# Mutations in an antibody Fv modelled against a bacterial DUF6306 domain-containing protein

Target, a bacterial DUF6306 domain-containing protein: MIRMSDENVARLNELLMAERAGVEVGAALKKNVPKGFFRNHLTKIEADEAVSCAVLERGVRALGGVPVAGQNDFAEKVMALPTLVERLDLLARGQAWVVKRIDVLLAEPLAEETMSELQEMRKEHVENIDWCNEQVAELRAEG

Starting Fv, numbered sequentially along each chain: VH: QVQLVQSGAEVKKPGASVKVSCKASGYTFTHRNIVWVRQAPGQGLEWMGDLDPYEGEKFYSENFKGRVTMTRDTSTSTVYMELSSLRSEDTAVYYCARLPYDMAAFDHWGQGTLVTVSS VL: DIQMTQSPSSLSASVGDRVTITCQASQDIDYKLSWYQQKPGKAPKLLIYYADNLHDGVPSRFSGSGSGQDYTLTISSLQPEDFATYYCLQIDDDADTFGQGTKLEIK

In silico complex, binder last:
Amino acid sequence: MIRMSDENVARLNELLMAERAGVEVGAALKKNVPKGFFRNHLTKIEADEAVSCAVLERGVRALGGVPVAGQNDFAEKVMALPTLVERLDLLARGQAWVVKRIDVLLAEPLAEETMSELQEMRKEHVENIDWCNEQVAELRAEG
Amino acid sequence: QVQLVQSGAEVKKPGASVKVSCKASGYTFTHRNIVWVRQAPGQGLEWMGDLDPYEGEKFYSENFKGRVTMTRDTSTSTVYMELSSLRSEDTAVYYCARLPYDMAAFDHWGQGTLVTVSS
Amino acid sequence: DIQMTQSPSSLSASVGDRVTITCQASQDIDYKLSWYQQKPGKAPKLLIYYADNLHDGVPSRFSGSGSGQDYTLTISSLQPEDFATYYCLQIDDDADTFGQGTKLEIK
């Protein structure tokens, strides 16, 4: 029998592995982009994903769980794509996947601080999705 | 069709300034850095700096010791490079070029602008 | 700043020859190297980006290779239109640096 707190620990840990992969994606993408506006926003995405990792670790501990080690295979999948356009598109879809899981967690009886931090995390993800989609559209228009 | 079209040749005296324009077309102007590169007669290529036209951020080569100023006009899709306190060794062809986000390379170049500095 | 040492500075070759030109960086540049062809009175033209990616419209006889500090441009079978000066470029946050060029002349 699985308790609701055990299920929510598993949900938070799943997101933690995904957000660690997201940090790696942000770092890898910005490394080859010239200094300026575009790189500044990739740096923001990397930083937001790192903050999300801390939020999720705190959330797991608040439920009495143990934060999982490691990351999922998302970074490998993104960086295997040949173009920046395809990489950004998949990054946006990965962030959308996270938003859907945050919405599931926001319907759960989590600690008040965890709920507040997840709401801010959700907002940051939506902002970053919108930015990625705008860049994908602009890059595709150029060919 | 990406194009970078530069202003015409200039003849200047030592101590003067020169302002070279680079008009971009065929792509979203604000989404790519424009770089400036010069080539003195019989010499290699020398990077001078970048401009990110989105908000006008600039990144200058240390070699020009604050003598270079880059600006842009988003309404005309034009970047400007101004080199002040000209010396005879500044005689060169000045190129603008485009730096895409994903290539680590200058993929399109202007035709070049000859600046001659002589007494 | 990263220094780029290009070799040779000049080269004489015949149509049909295989030609190699090398660039050595003073530190690891992580594939952020490009190759350009320049003919007299013309702007440089991009050939290769990210060390080994052929730019659109560039003939397949051109290829790039290398990693770390050492990079090579190869022309597999030299054509009359390939006689030009060739430059490598590295891009870095502090400065972009060209090699000094290799003049490829007809023998």

Every structure and outcome here comes from computational prediction, not from an assay.

## Heavy-chain Y101F

In simulations of the complex, the heavy-chain Y101F mutant is predicted to bind about as favorably as the incumbent, the best design so far, which here is the starting Fv. Tyr101 in CDR-H3 rests against target Phe38. Phe101 keeps that contact and also reaches target Leu84 and Leu139. Elsewhere, heavy-chain Arg32 gains a salt bridge to target Glu138, while heavy-chain Tyr27 leaves target Glu142.

The hydroxyl appears dispensable on this hydrophobic patch, but the added contacts bring no clear benefit. The starting Fv remains the incumbent.

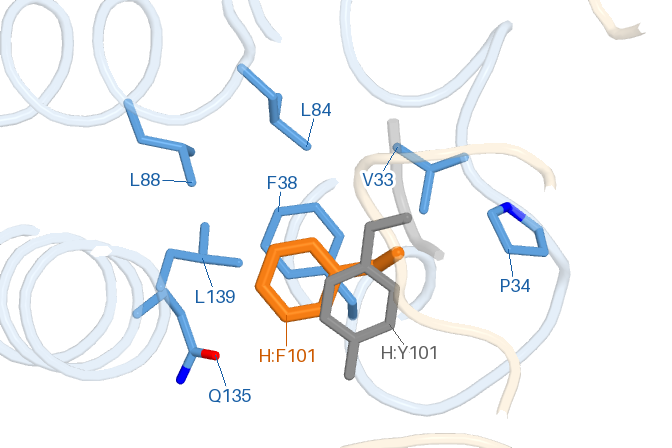
Heavy-chain Y101F beside target Phe38, Leu84 and Leu139, with the old side chain in gray, the new one in orange and target residues in blue. Here and below, any dashes link polar atoms that lie close in one sampled model; some don't hold up in repeat predictions, and the text doesn't count them.

## Heavy-chain Y54L

The binder bearing heavy-chain Y54L is predicted to engage the target less tightly than the incumbent does. Tyr54 in CDR-H2 lies against target Phe37, and Leu54 does too. Because the partner is unchanged, the difference probably lies in the quality of the contact: a branched aliphatic side chain lacks the broad, flat face that tyrosine offers another ring. Tyr54 stays.

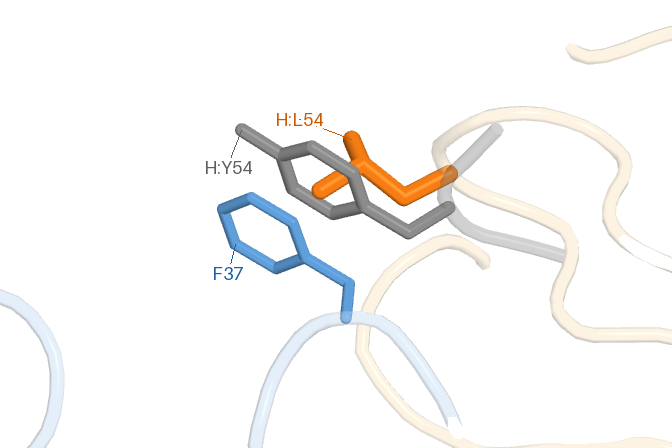
Heavy-chain Y54L with target Phe37.

## Heavy-chain E55L

Grafting heavy-chain E55L onto the incumbent improves its predicted grip on the target. Glu55 in CDR-H2 has no stable contact, and Leu55 only grazes target Asn40, but the binder settles into a different pose. Heavy-chain Asp50 forms a salt bridge with target Lys35, and heavy-chain Tyr101 extends to target Leu84 and Leu139. In exchange, heavy-chain Tyr27 and His31 lose their packing against target Glu142 and Glu138, respectively, and heavy-chain Asp52 loses its hydrogen bond to the target Phe37 backbone.

The gain may come from removing an unpaired charge or from the repositioning, since leucine itself touches so little. This mutant becomes the incumbent.

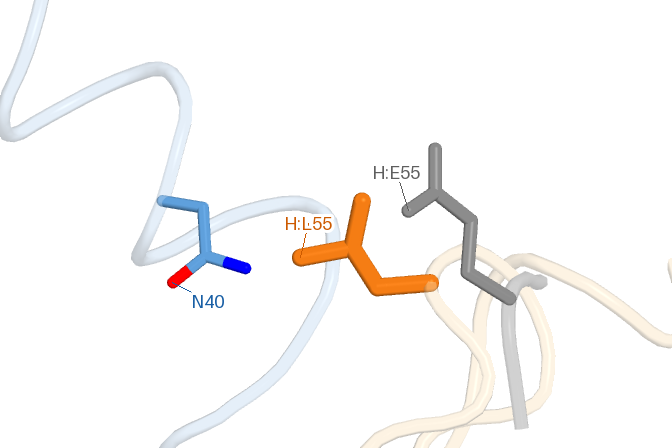
Heavy-chain E55L with target Asn40.

## Heavy-chain D52L and Y54R

In simulations, the mutant combining heavy-chain D52L and Y54R is predicted to bind less favorably than the incumbent. In CDR-H2, Asp52 lightly brushes target Gly36, Phe37 and Asn40, whereas Leu52 settles against Gly36. Arg54 takes over the tyrosine's contact with target Phe37. Heavy-chain Phe59, Arg98 and Asp102 gain contacts, but target Lys35 loses its salt bridge to heavy-chain Asp50 and its hydrogen bond to the backbone of light-chain Asp92.

Losing the aromatic ring and the polar interactions around target Lys35 could both matter, and the two mutations cannot be separated. Neither is kept.

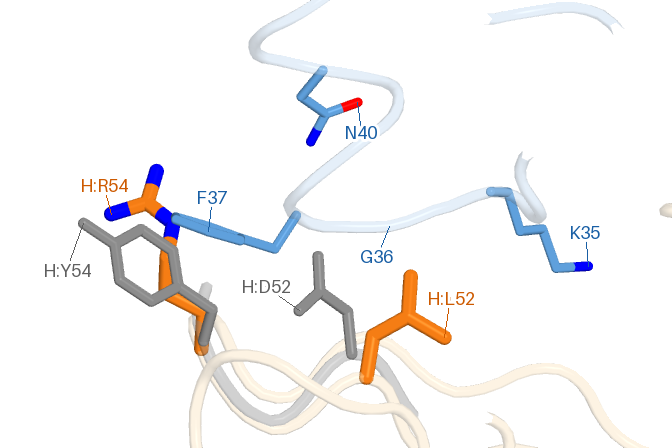
Heavy-chain D52L and Y54R with target Lys35, Gly36, Phe37 and Asn40.

## Heavy-chain L55N and light-chain D94A

The binder bearing heavy-chain L55N and light-chain D94A is predicted to engage the target more tightly than the incumbent does. Heavy-chain Asn55, like the leucine before it, is only marginally in contact with target Asn40. Light-chain Asp94 in CDR-L3 grazes target Lys35, and Ala94 makes no lasting contact.

These contacts do not explain the gain. Asparagine may suit a largely exposed position, and alanine removes a charge that has no firm partner, but neither mutation is tested alone. Both are carried forward.

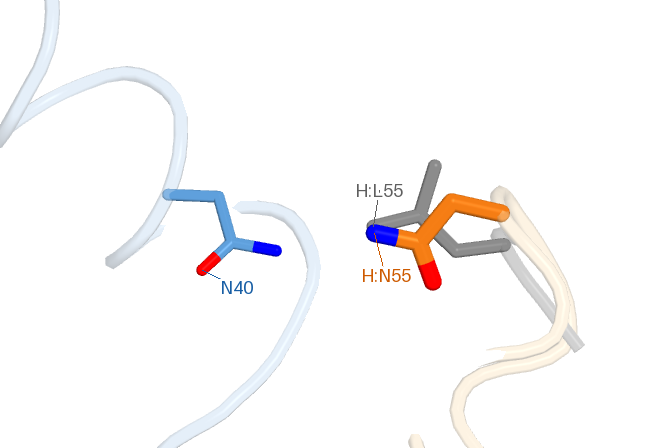
Heavy-chain L55N with target Asn40.

## Heavy-chain H31V and Y54F

Grafting heavy-chain H31V and Y54F onto the incumbent greatly loosens its predicted grip. In the incumbent, His31 in CDR-H1 hydrogen-bonds to target Glu138 and, together with Tyr54, contacts target Phe37. The mutant cannot be placed reliably on the target, so its contacts are unknown.

Valine cannot supply the histidine's side-chain hydrogen bond, and phenylalanine keeps the ring of tyrosine but lacks its hydroxyl. Either loss could contribute, and the incumbent stands.

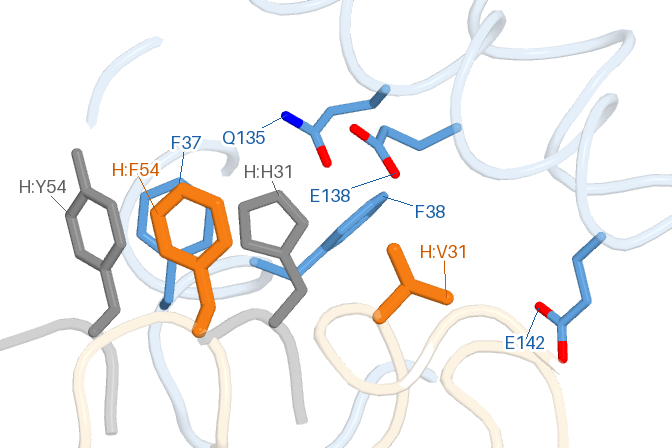
Heavy-chain H31V and Y54F with target Phe37, Phe38, Gln135, Glu138 and Glu142.

## Heavy-chain R32H

In simulations, the heavy-chain R32H mutant is predicted to bind less favorably than the incumbent. Arg32 in CDR-H1 forms a salt bridge with target Glu142, which His32 scarcely reaches. Histidine is shorter and mostly uncharged at neutral pH, so the lost charge pair is the likely cause. A new hydrogen bond from heavy-chain His31 to target Gln135 and packing of heavy-chain Asp52 against target Gly36 do not compensate. Arg32 is retained.

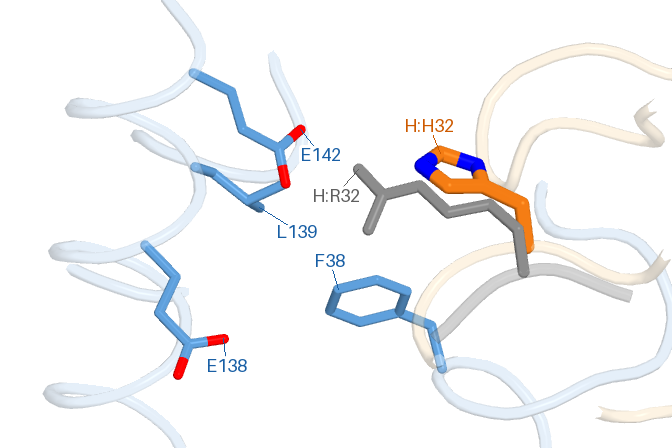
Heavy-chain R32H with target Phe38, Glu138, Leu139 and Glu142.

## Heavy-chain Y101V

The binder bearing heavy-chain Y101V is predicted to engage the target more tightly than the incumbent does. Tyr101 spans target Phe38, Leu84 and Leu139, while the smaller Val101 keeps Phe38 and Leu84. Heavy-chain Asp52 gives up a hydrogen bond to target Asn40, but now lies against target Gly36 and hydrogen-bonds to the Phe37 backbone. Heavy-chain Arg98 gains a salt bridge to target Glu142. Heavy-chain Asp50 and light-chain Asp92 lose contacts with target Lys35.

A compact hydrophobic side chain may satisfy the patch while letting the surrounding loops seat better, which would also fit the neutral result with the still bulky phenylalanine. Val101 joins the incumbent.

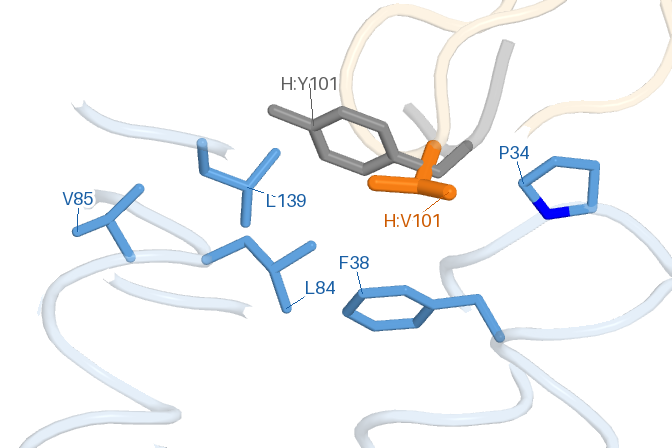
Heavy-chain Y101V with target Pro34, Phe38, Leu84, Val85 and Leu139.

## Heavy-chain Y54K

Grafting heavy-chain Y54K onto the incumbent loosens its predicted grip. Lys54 still lies against target Phe37, and heavy-chain Val101 picks up target Leu139. As with leucine, keeping the contact is not enough: a flexible, charged side chain probably covers the target ring less well than tyrosine does. The mutation is dropped.

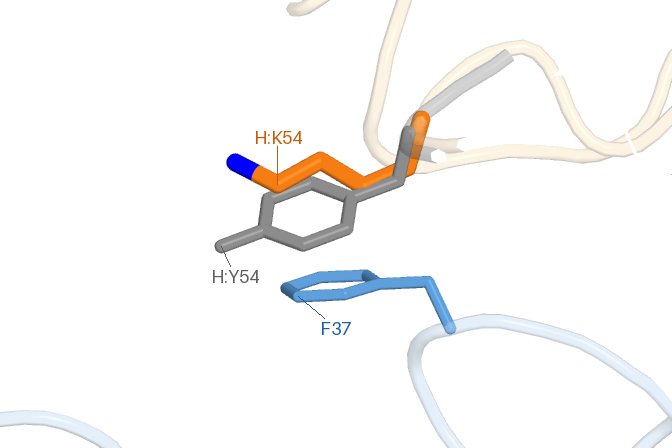
Heavy-chain Y54K with target Phe37.

## Heavy-chain Y54K and N55L

In simulations, the mutant combining heavy-chain Y54K and N55L is predicted to bind less favorably than the incumbent. Lys54 again replaces tyrosine against target Phe37. Asn55 only skims target Asn40, whereas Leu55 packs against Phe37 as well.

This extra hydrophobic contact does not rescue the design. Y54K is unfavorable alone and could account for the result, so little can be concluded about Leu55. The incumbent is unchanged.

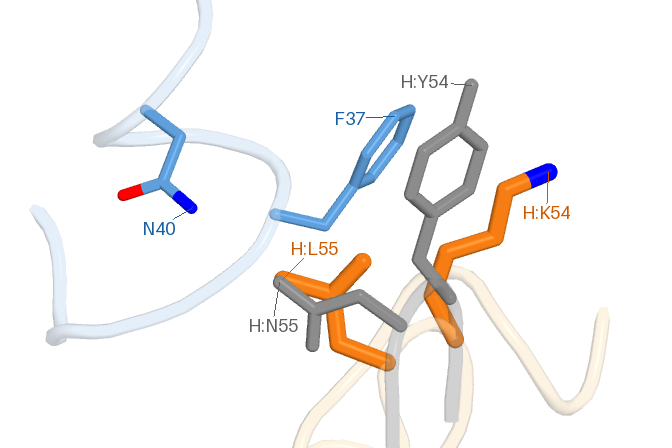
Heavy-chain Y54K and N55L with target Phe37 and Asn40.

## Heavy-chain F59Y

The binder bearing heavy-chain F59Y is predicted to engage the target about as tightly as the incumbent does. Both Phe59 and Tyr59 in CDR-H2 rest against target Lys35. The shared ring presumably provides the contact, and the added hydroxyl finds no hydrogen-bond partner on the target. Phe59 stays.

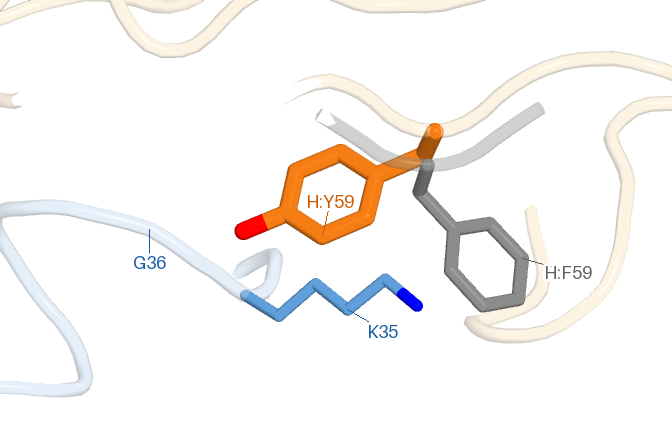
Heavy-chain F59Y with target Lys35 and Gly36.

## Heavy-chain T28K

Grafting heavy-chain T28K onto the incumbent leaves its predicted grip essentially unchanged. Thr28 in CDR-H1 just reaches target Glu138, and the longer Lys28 lies against it without forming a salt bridge. Heavy-chain Tyr27 and Val101 add contacts with target Glu142 and Leu139, respectively. Simply placing a positive charge near this acidic surface appears insufficient, and Thr28 is kept.

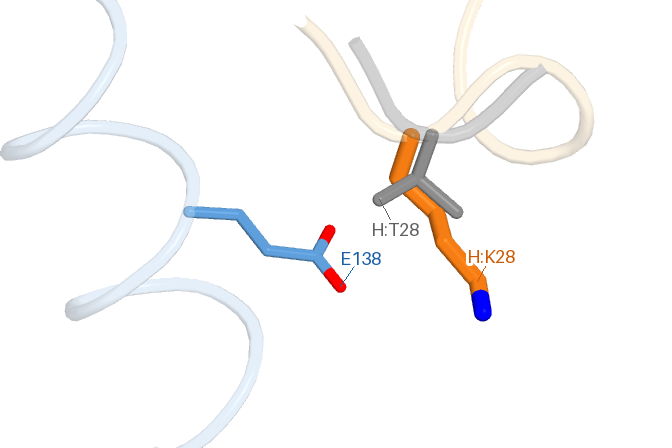
Heavy-chain T28K with target Glu138.

## Heavy-chain H31M

In simulations, the heavy-chain H31M mutant is predicted to bind less favorably than the incumbent. Met31 preserves the histidine's packing against target Phe37 and Glu138 but loses the hydrogen bond to Glu138. Heavy-chain Asp52 also loses its packing against target Gly36. This single mutation suggests that position 31 needs a hydrogen-bond donor as well as bulk. His31 is retained.

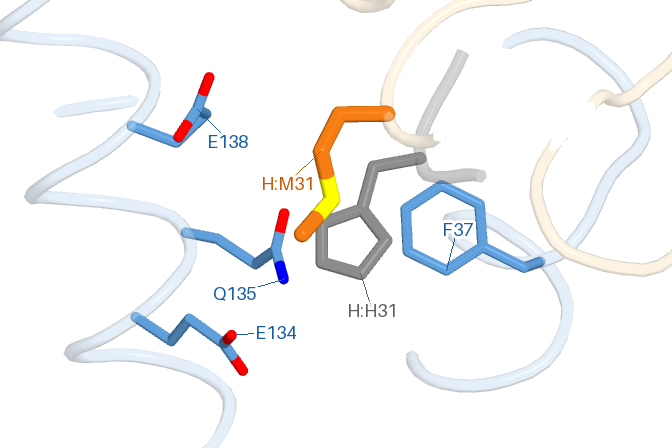
Heavy-chain H31M with target Phe37, Glu134, Gln135 and Glu138.

## Heavy-chain H31I and R32H

The binder bearing heavy-chain H31I and R32H is predicted to engage the target far less tightly than the incumbent does. Ile31 contacts target Glu138 and Leu139, but lacks the histidine's contact with Phe37 and its hydrogen bond to Glu138. His32 makes a hydrogen bond to target Glu142 in place of the arginine's salt bridge, and heavy-chain Tyr27 gains packing against that glutamate.

Weakening the polar links to both target glutamates plausibly explains the large loss, in line with the single mutants at these positions. Neither mutation is adopted.

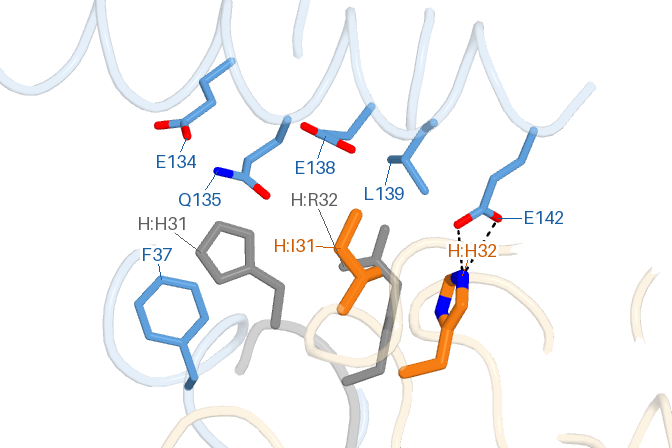
Heavy-chain H31I and R32H with target Phe37, Glu138, Leu139 and Glu142.

## Heavy-chain H31V and V101K

Grafting heavy-chain H31V and V101K onto the incumbent sharply loosens its predicted grip. Val31 only grazes target Glu138 and Glu142, without the histidine's hydrogen bond or its contact with target Phe37. Lys101 keeps the valine's contact with target Phe38 but loses Leu84. Heavy-chain Asp52 loses its packing against target Gly36. Gains by heavy-chain Tyr27, light-chain Asp30 and light-chain Tyr50 do not offset these changes.

A lost hydrogen bond and a charge on a hydrophobic patch are both plausible costs, though their shares are unknown. The incumbent stands.

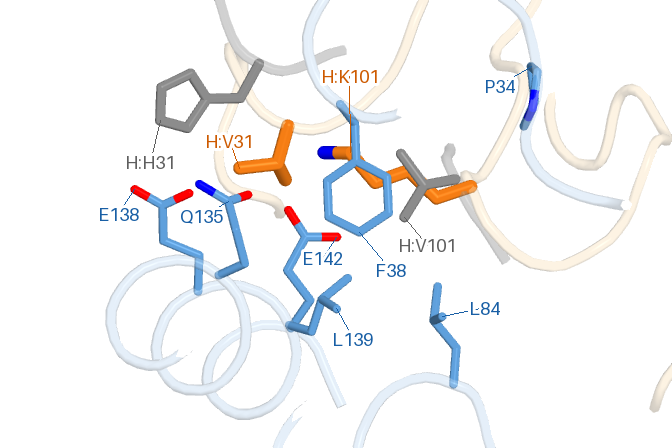
Heavy-chain H31V and V101K with target Phe38, Leu84, Glu138 and Glu142.

## Final design and target preferences

The best design overall carries heavy-chain E55N (reached through leucine), heavy-chain Y101V and light-chain D94A. It is predicted to bind far more favorably than the starting Fv, and its interface is modelled with confidence.

Final sequence: VH: QVQLVQSGAEVKKPGASVKVSCKASGYTFTHRNIVWVRQAPGQGLEWMGDLDPYNGEKFYSENFKGRVTMTRDTSTSTVYMELSSLRSEDTAVYYCARLPVDMAAFDHWGQGTLVTVSS VL: DIQMTQSPSSLSASVGDRVTITCQASQDIDYKLSWYQQKPGKAPKLLIYYADNLHDGVPSRFSGSGSGQDYTLTISSLQPEDFATYYCLQIDDAADTFGQGTKLEIK

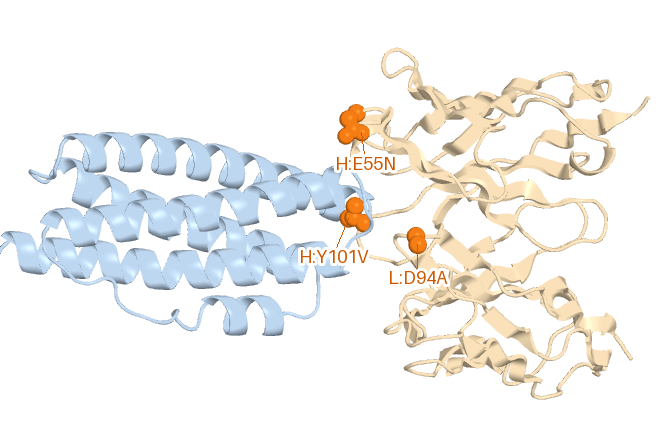
The final complex, with the target in pale blue, the binder in pale orange and side chains that differ from the start as orange spheres.

The predictions favor polar partners for the target's helical glutamates: heavy-chain His31 hydrogen-bonding to Glu138, and heavy-chain Arg32 pairing with Glu142 alongside Arg98. Target Phe37 is best served by tyrosine at heavy-chain position 54, and the target's Phe38 and Leu84 patch by a compact hydrophobic residue, valine, at heavy-chain position 101. Neutral residues are favored over glutamate at heavy-chain position 55, while light-chain Ala94 is supported only together with heavy-chain Asn55.

Around the target's Pro34 to Gly36 loop, heavy-chain Asn33 and Asp52 hydrogen-bond to the backbone of target Lys35 and Phe37, respectively. Heavy-chain Leu99 covers target Pro34, and either phenylalanine or tyrosine at heavy-chain position 59 covers target Lys35. Light-chain Lys32 and Tyr50 hydrogen-bond to the backbone of target Lys31 and Asn32, light-chain Asp93 pairs with target Arg39, and heavy-chain Asp102 rests against target Leu84. Apart from position 59, none of these is tested in isolation.

On the heavy chain, the predictions argue against nonpolar residues at position 31, histidine at 32, non-aromatic residues at 54 and, less certainly, lysine at 101. They favor preserving well-matched interactions over simply adding contacts.